Designing a minibinder for a MerR family regulator

The target was a MerR family DNA-binding transcriptional regulator from Actinomycetes, or possibly one domain of it.

Target sequence: MQIKELSERTAVSARLLRYYEEQGLIRPRRESNGYRSYDESLVERVNRIRQLLDAGLTTKMIKDVLPCLAEPADGIHFENPEPGFLATLTEERDRMTERIEALTKNRDALTEYLDGLQYFRAGGTPAEDAS

Starting binder sequence: GKEEVKEFFKEILKEFKEKFKDYATEEALNMLEFLMNNDDDYFEEDNEAILKIMKNNVKDPNDEEAKELIEEFKEFLEFKKEIYKELKKQ

A model of the two together, with the target as the first chain:
Amino acid sequence: MQIKELSERTAVSARLLRYYEEQGLIRPRRESNGYRSYDESLVERVNRIRQLLDAGLTTKMIKDVLPCLAEPADGIHFENPEPGFLATLTEERDRMTERIEALTKNRDALTEYLDGLQYFRAGGTPAEDAS
Amino acid sequence: GKEEVKEFFKEILKEFKEKFKDYATEEALNMLEFLMNNDDDYFEEDNEAILKIMKNNVKDPNDEEAKELIEEFKEFLEFKKEIYKELKKQ
Repeated sequence: MQIKELSERTAVSARLLRYYEEQGLIRPRRESNGYRSYDESLVERVNRIRQLLDAGLTTKMIKDVLPCLAEPADGIHFENPEPGFLATLTEERDRMTERIEALTKNRDALTEYLDGLQYFRAGGTPAEDAS
Repeated sequence: GKEEVKEFFKEILKEFKEKFKDYATEEALNMLEFLMNNDDDYFEEDNEAILKIMKNNVKDPNDEEAKELIEEFKEFLEFKKEIYKELKKQ
């Protein structure tokens, strides 16, 4: 795809996507005619950059983590991290776990409500008395 | 006009960069340079990501002066948003 389509699909301006490219967070493929093209996988990568920014990661940390969050196409490159990098990344992993658990509870509660509603619409009676 | 407004914002960013440079990582300074040189079209949707990039790329996130500077930068983004909003009405 071209940068305009990537911009539309991610809700990130073409200007900011070029900034991400300059910082090494995304890398377009060069076509035989020399033009940039952007793989479908970059939609997910841009959305992950947004998530990691929301988590408070520095641009350097994001660059280090992105290869781990997809599949290791070119292997994971380890460098000496900034002080506190492991603690920050661990805290964010733990926050993500908590959010997943909370969302799971909410999804399960909504599922139970929808099941009850569908039963009621089919002529069922709620567990409590309706007189 | 628009060119005068863009130059005005560039001068504000230049002054801000000088105040912020001792508190910022290289990545935050790169974002400021990018904004000064690539502000041809305004995109309000960028502001959330730009603010997070700036906020996340401070040397000491507990430094009170750095926190005040980030708040000043946030106010600048809101001011720029309002100016472009008024320009669209014309």

Every structure and binding outcome described here was computed, not measured.

1. Asp46Ser edited a loop of the starting binder, the first baseline. Asp46 had hydrogen-bonded to target Ser13, formed a salt bridge with Arg15 and rested against Leu16. The variant was predicted to bind less strongly and could not be placed reliably on the target. Serine can hydrogen-bond, but probably lacked the necessary charge and reach.

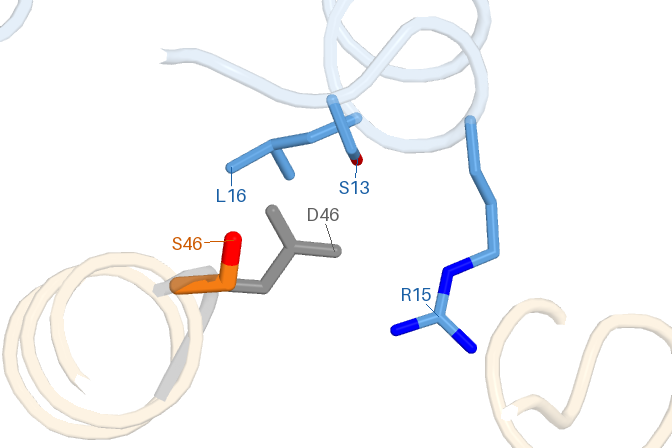
Asp46Ser overlaid on the baseline pose near target Ser13, Arg15 and Leu16, with the old side chain gray, the new one orange and target residues blue. Throughout, dashed lines are the polar contacts of just the one model drawn; the text goes by what most predictions agree on, which may be fewer bonds.

2. Asp46Met replaced the same partner of target Ser13, Arg15 and Leu16. Predicted binding moved sharply downward, and no dependable pose emerged. The failure of both a small polar and a long nonpolar side chain suggested that the carboxylate mattered.

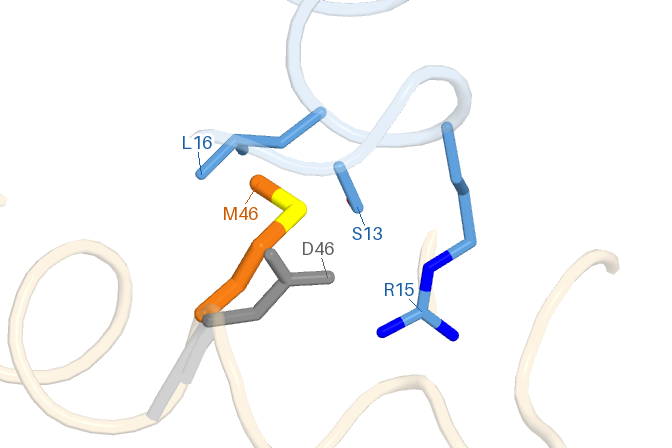
Asp46Met overlaid on the baseline pose near target Ser13, Arg15 and Leu16.

3. Glu27Asp + Ile53Glu + Asn56Phe altered helices 2 and 3. Glu27 had touched target Thr59, Ile53 had met target Leu53, and Asn56 had hydrogen-bonded to the target backbone at Leu53 and Leu57. Next to the baseline, modelled binding was far worse, with an uncertain pose. A charge beside leucine and the loss of the amide were both plausible causes.

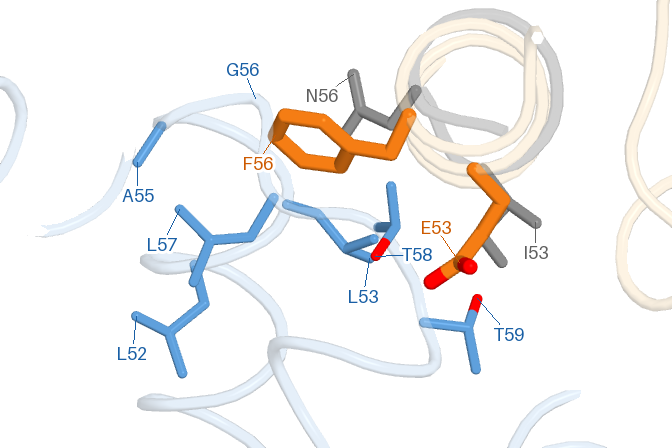
Asn56Phe and Ile53Glu overlaid on the baseline pose near target Leu53, Gly56 and Leu57.

4. Asp39Val + Asp46Val + Asn56Leu replaced a loop residue that grazed target Arg15, the salt-bridge partner of that arginine, and the amide that held the target backbone. The variant was expected to bind much less strongly and had no trustworthy pose. Nonpolar side chains could not supply those polar bonds, although no single edit could be blamed.

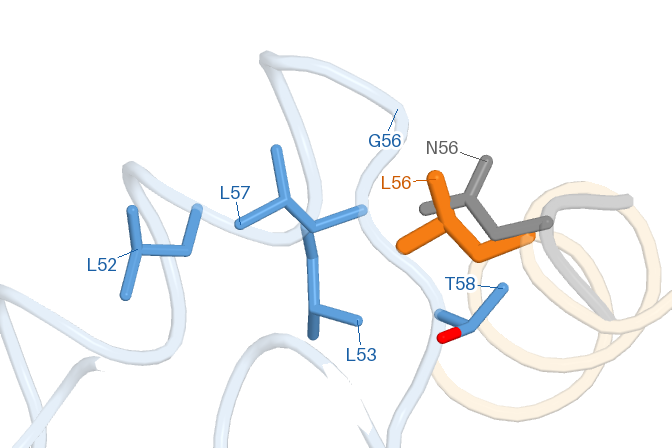
Asn56Leu overlaid on the baseline pose near target Leu53, Gly56 and Leu57.

5. Ala49Ile enlarged a helix 3 residue that only brushed target Leu16, Tyr20 and Leu53. Predicted binding moved upward, and the variant became the baseline. Ile49 nestled against target Leu16 and Arg50, probably filling space that alanine had left empty.

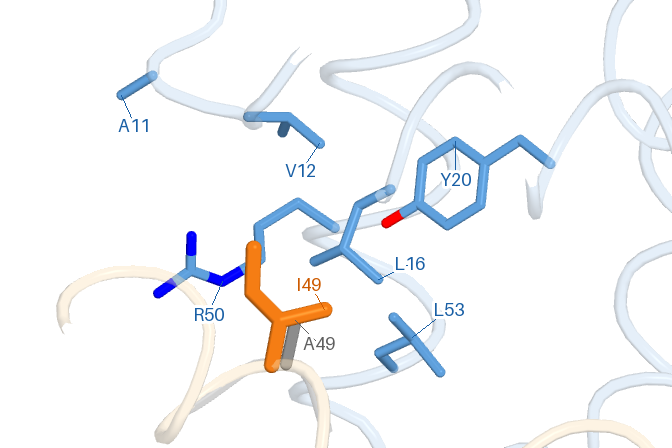
Ala49Ile among target Val12, Leu16, Tyr20, Arg50 and Leu53.

6. Asn38Asp + Asn56Asp + Asn57Lys altered three hydrogen-bonding residues. Asn38 had bonded through its backbone to target Arg15, Asn56 to the target backbone at Leu53 and Leu57, and Asn57 to target Thr59. Next to the baseline, computed binding was far worse, and the pose was unreliable. Aspartate cannot donate hydrogen bonds as asparagine does, so position 56 was one suspect.

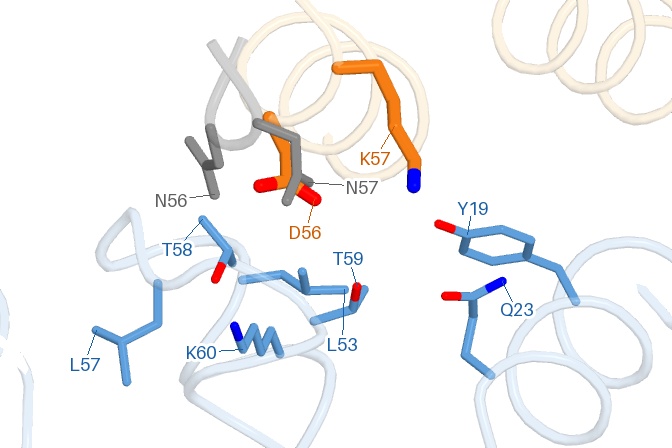
Asn56Asp and Asn57Lys near target Leu53, Leu57, Thr58 and Thr59.

7. Asp39Val alone replaced the loop aspartate that grazed target Arg15. The models suggested weaker binding than the baseline. Val39 made no lasting contact, binder Asp46 lost its salt bridge to target Arg15, and helix 2 lost hydrogen bonds to target Tyr19 and Gln23. The aspartate may have helped position the loop.

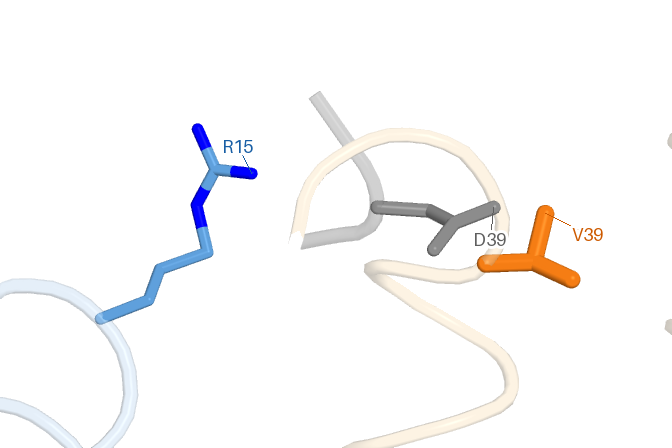
Asp39Val beside target Arg15.

8. Leu13Tyr + Lys52Ile + Val58Leu changed two residues without stable target contacts and, in helix 3, a lysine paired with target Asp54. The predicted direction was upward, and all three edits entered the baseline. Ile52 lay against target Leu53, while Tyr13 and Leu58 still made no lasting contact. Binder Glu27 traded its hydrogen bond to target Tyr19 for bonds to Thr59 and the Lys60 backbone. Nonpolar contact may have outweighed the lost salt bridge, but no edit was tested alone.

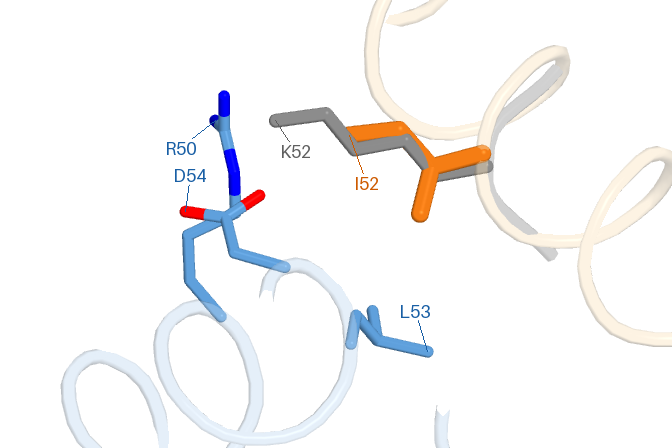
Lys52Ile near target Arg50, Leu53 and Asp54.

9. Met31Ser + Phe34Met + Leu35Ala trimmed helix 2. Met31 had touched target Tyr19, Phe34 had covered target Arg15, Arg18, Tyr19 and Glu22, and Leu35 had skimmed Arg15. Next to the baseline, predicted binding was far worse. Ser31 hardly reached Tyr19, Met34 kept only Arg15 and Tyr19, and Ala35 lost contact. A salt bridge that binder Asp39 had by then formed with target Arg15 also vanished. Together, the smaller side chains probably covered too little surface.

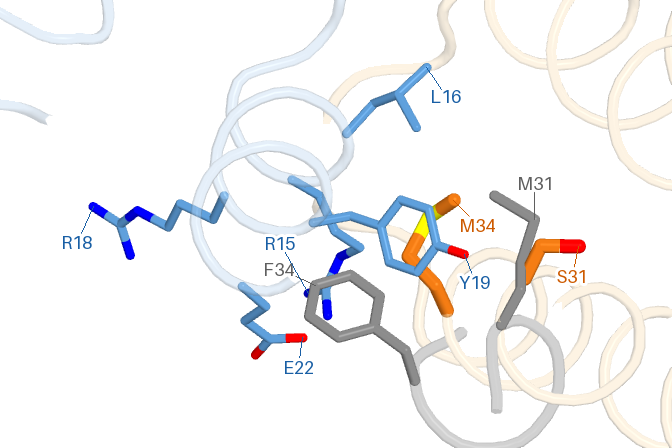
Phe34Met and Met31Ser facing target Arg15, Arg18, Tyr19 and Glu22.

10. Met31Phe replaced the helix 2 methionine lying against target Tyr19. The variant was predicted to bind more strongly and became the baseline. Phe31 reached target Leu16 as well as Tyr19, and binder Asp46 regained a contact with Leu16. The broad, rigid ring probably fitted this nonpolar patch better than a flexible chain.

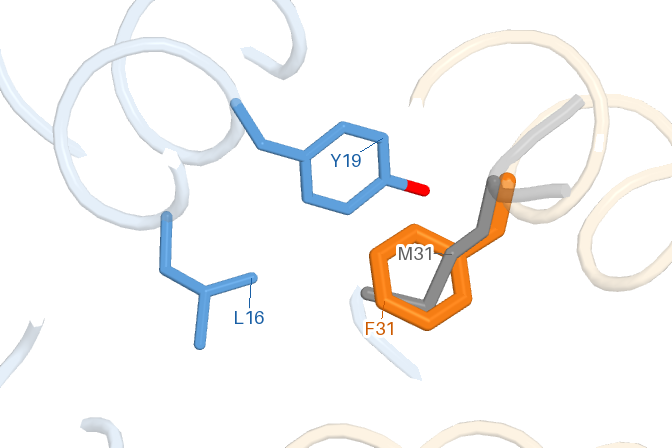
Met31Phe beside target Leu16 and Tyr19.

11. Asp39Val + Asn62Asp + Tyr84Phe changed the aspartate now paired with target Arg15 and two residues without persistent target contacts. Modelled binding moved downward. None of the new residues held onto the target, leaving the lost salt bridge as the likeliest explanation.

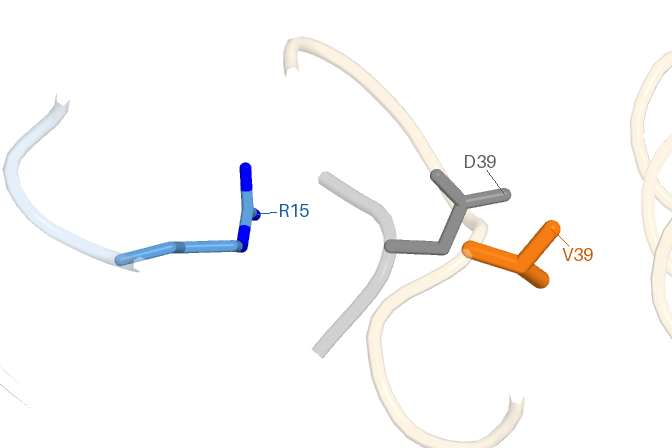
Asp39Val near target Arg15.

12. Phe34Leu replaced the ring spanning target Arg15, Arg18, Tyr19 and Glu22. Next to the baseline, binding was expected to be worse. Leu34 retained only Tyr19, and new contacts from binder Phe43 to target Ala11 and Val12 apparently did not compensate. Leucine was probably too small to span this stretch of helix.

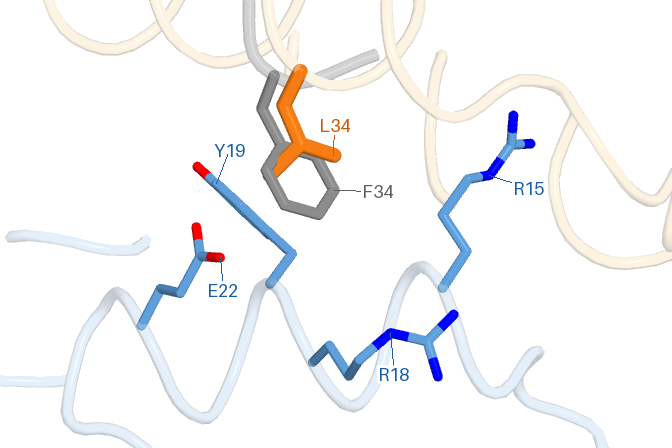
Phe34Leu facing target Arg15, Arg18, Tyr19 and Glu22.

13. Asp39Val, alone on the current baseline, removed the side chain paired with target Arg15. The variant was predicted to bind less strongly. Val39 made only glancing contact with the arginine. With no accompanying edits, this supported a role for the negative charge.

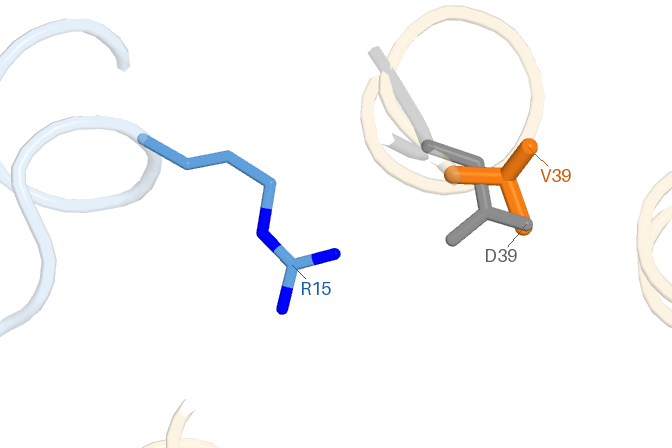
Asp39Val next to target Arg15.

14. Glu75Gln neutralized a helix 4 residue that had no regular target contact. Predicted binding showed no clear movement, and the baseline was retained. Gln75 also stayed clear of the target. Binder Phe34 lost touch with target Arg18, suggesting that this contact was dispensable.

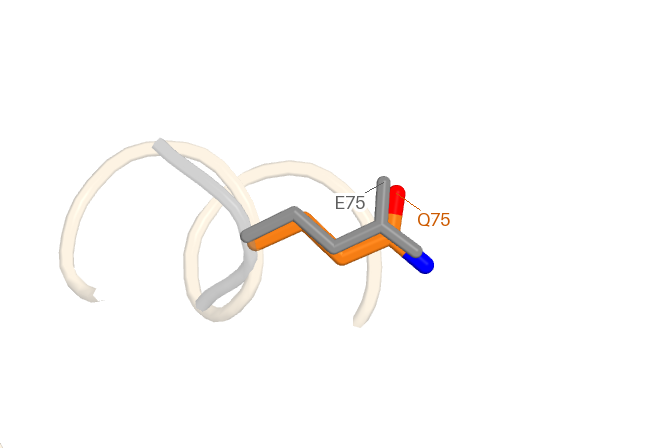
Glu75Gln, with no target residue close enough to draw.

15. Phe31Met + Glu48Lys + Tyr84Asp changed the ring against target Leu16 and Tyr19, a helix 3 glutamate paired with target Arg50, and a tyrosine outside the interface. Next to the baseline, computed binding was worse. Met31 kept only Tyr19, Lys48 put a positive charge near Arg50, and Asp84 made no stable contact. Reduced packing and charge repulsion could both have contributed.

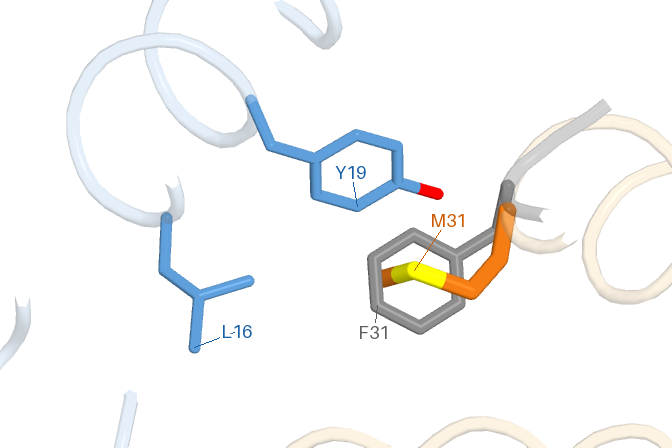
Phe31Met beside target Leu16 and Tyr19.

16. Leu35Tyr enlarged the helix 2 residue that skimmed target Arg15. In the models, the variant bound about as strongly as the baseline, and it was not carried forward. Tyr35 and binder Asp40 both leaned on Arg15 and hydrogen-bonded to it through their backbones. The contacts did not explain the absence of a gain.

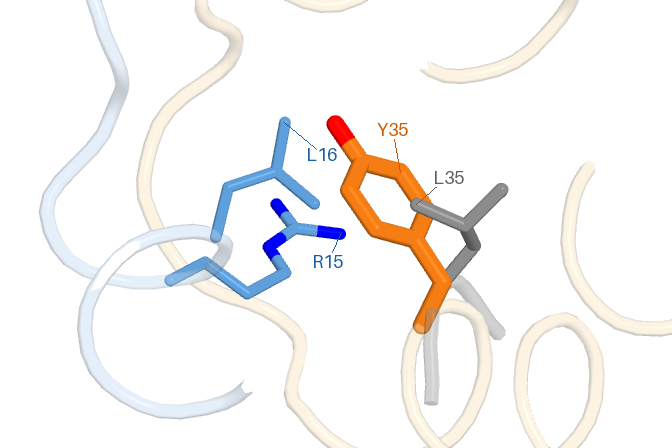
Leu35Tyr near target Arg15 and Leu16, with the old binder overlaid on the new pose.

17. Phe31Val + Phe34Met + Asn56Pro replaced both rings around target Tyr19 and the amide bonded to the target backbone at Leu53 and Leu57. Predicted binding moved sharply downward, with no credible pose. Lost aromatic surface, lost hydrogen bonds and a proline distorting helix 3 were all possible causes.

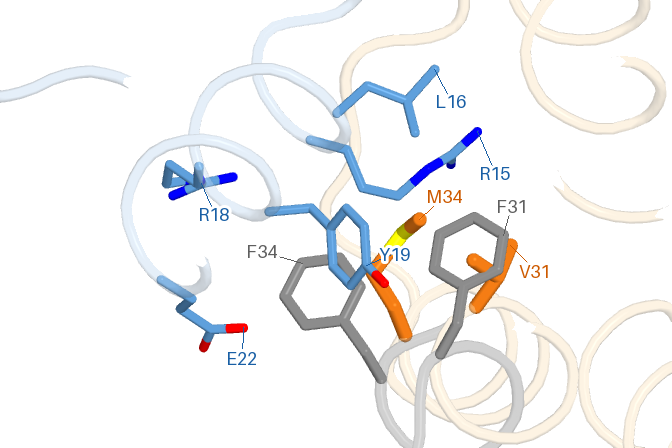
Phe34Met and Phe31Val near target Arg15, Leu16, Tyr19 and Glu22.

18. Ile49Phe enlarged the helix 3 residue seated against target Val12, Leu16 and Arg50. Next to the baseline, predicted binding was far worse. Phe49 touched the same residues, so the contacts alone gave no explanation. A site that preferred isoleucine to alanine may have been too tight for a ring.

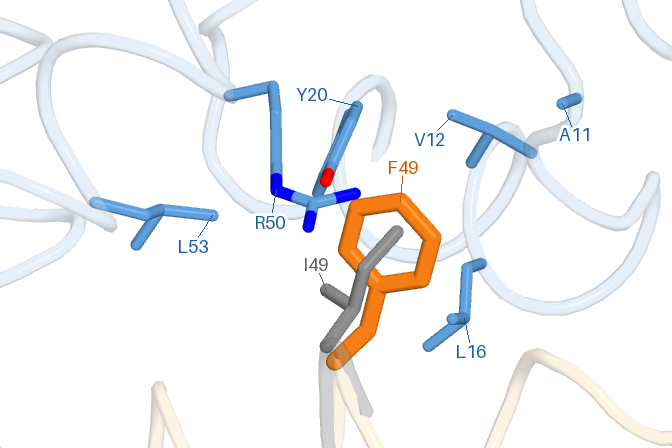
Ile49Phe among target Val12, Leu16, Tyr20, Arg50 and Leu53.

The best design was variant 10, carrying Leu13Tyr + Met31Phe + Ala49Ile + Lys52Ile + Val58Leu. It was predicted to bind far better than the starting binder, with a confidently modelled interface.

Final binder sequence: GKEEVKEFFKEIYKEFKEKFKDYATEEALNFLEFLMNNDDDYFEEDNEIILIIMKNNLKDPNDEEAKELIEEFKEFLEFKKEIYKELKKQ

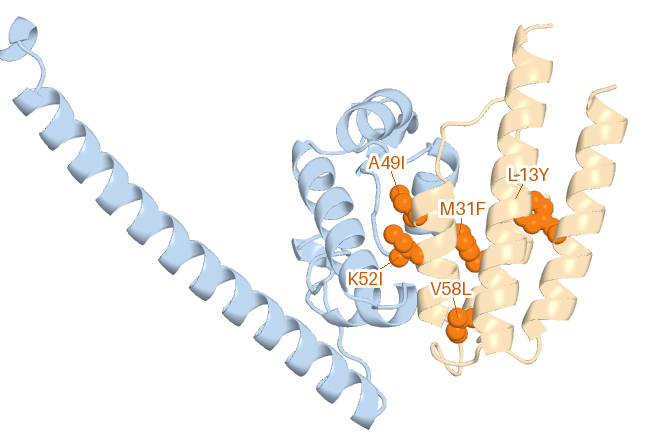
The final complex, with the target pale blue, the binder pale orange and side chains that differ from the start as orange spheres.

The predictions favored a binder with closely fitted nonpolar side chains flanked by polar anchors. Phenylalanines at binder positions 31 and 34 covered the target helix around Leu16 and Tyr19, and a medium-sized isoleucine at 49 fitted against target Val12, Leu16 and Arg50. Aspartates at 39 and 46 paired with target Arg15, the latter also hydrogen-bonding to Ser13.

Other preferences were less certain because they were tested only in combination: isoleucines at binder positions 52 and 53 against target Leu53, asparagine at 56 for the neighboring target backbone, glutamate at 27 for target Thr59 and Lys60, and glutamate at 48 opposite target Arg50.

The predictions argued against neutralizing either aspartate, shrinking either phenylalanine, or placing a ring at position 49. Replacing Asn56 or setting a positive charge beside target Arg50 also appeared risky.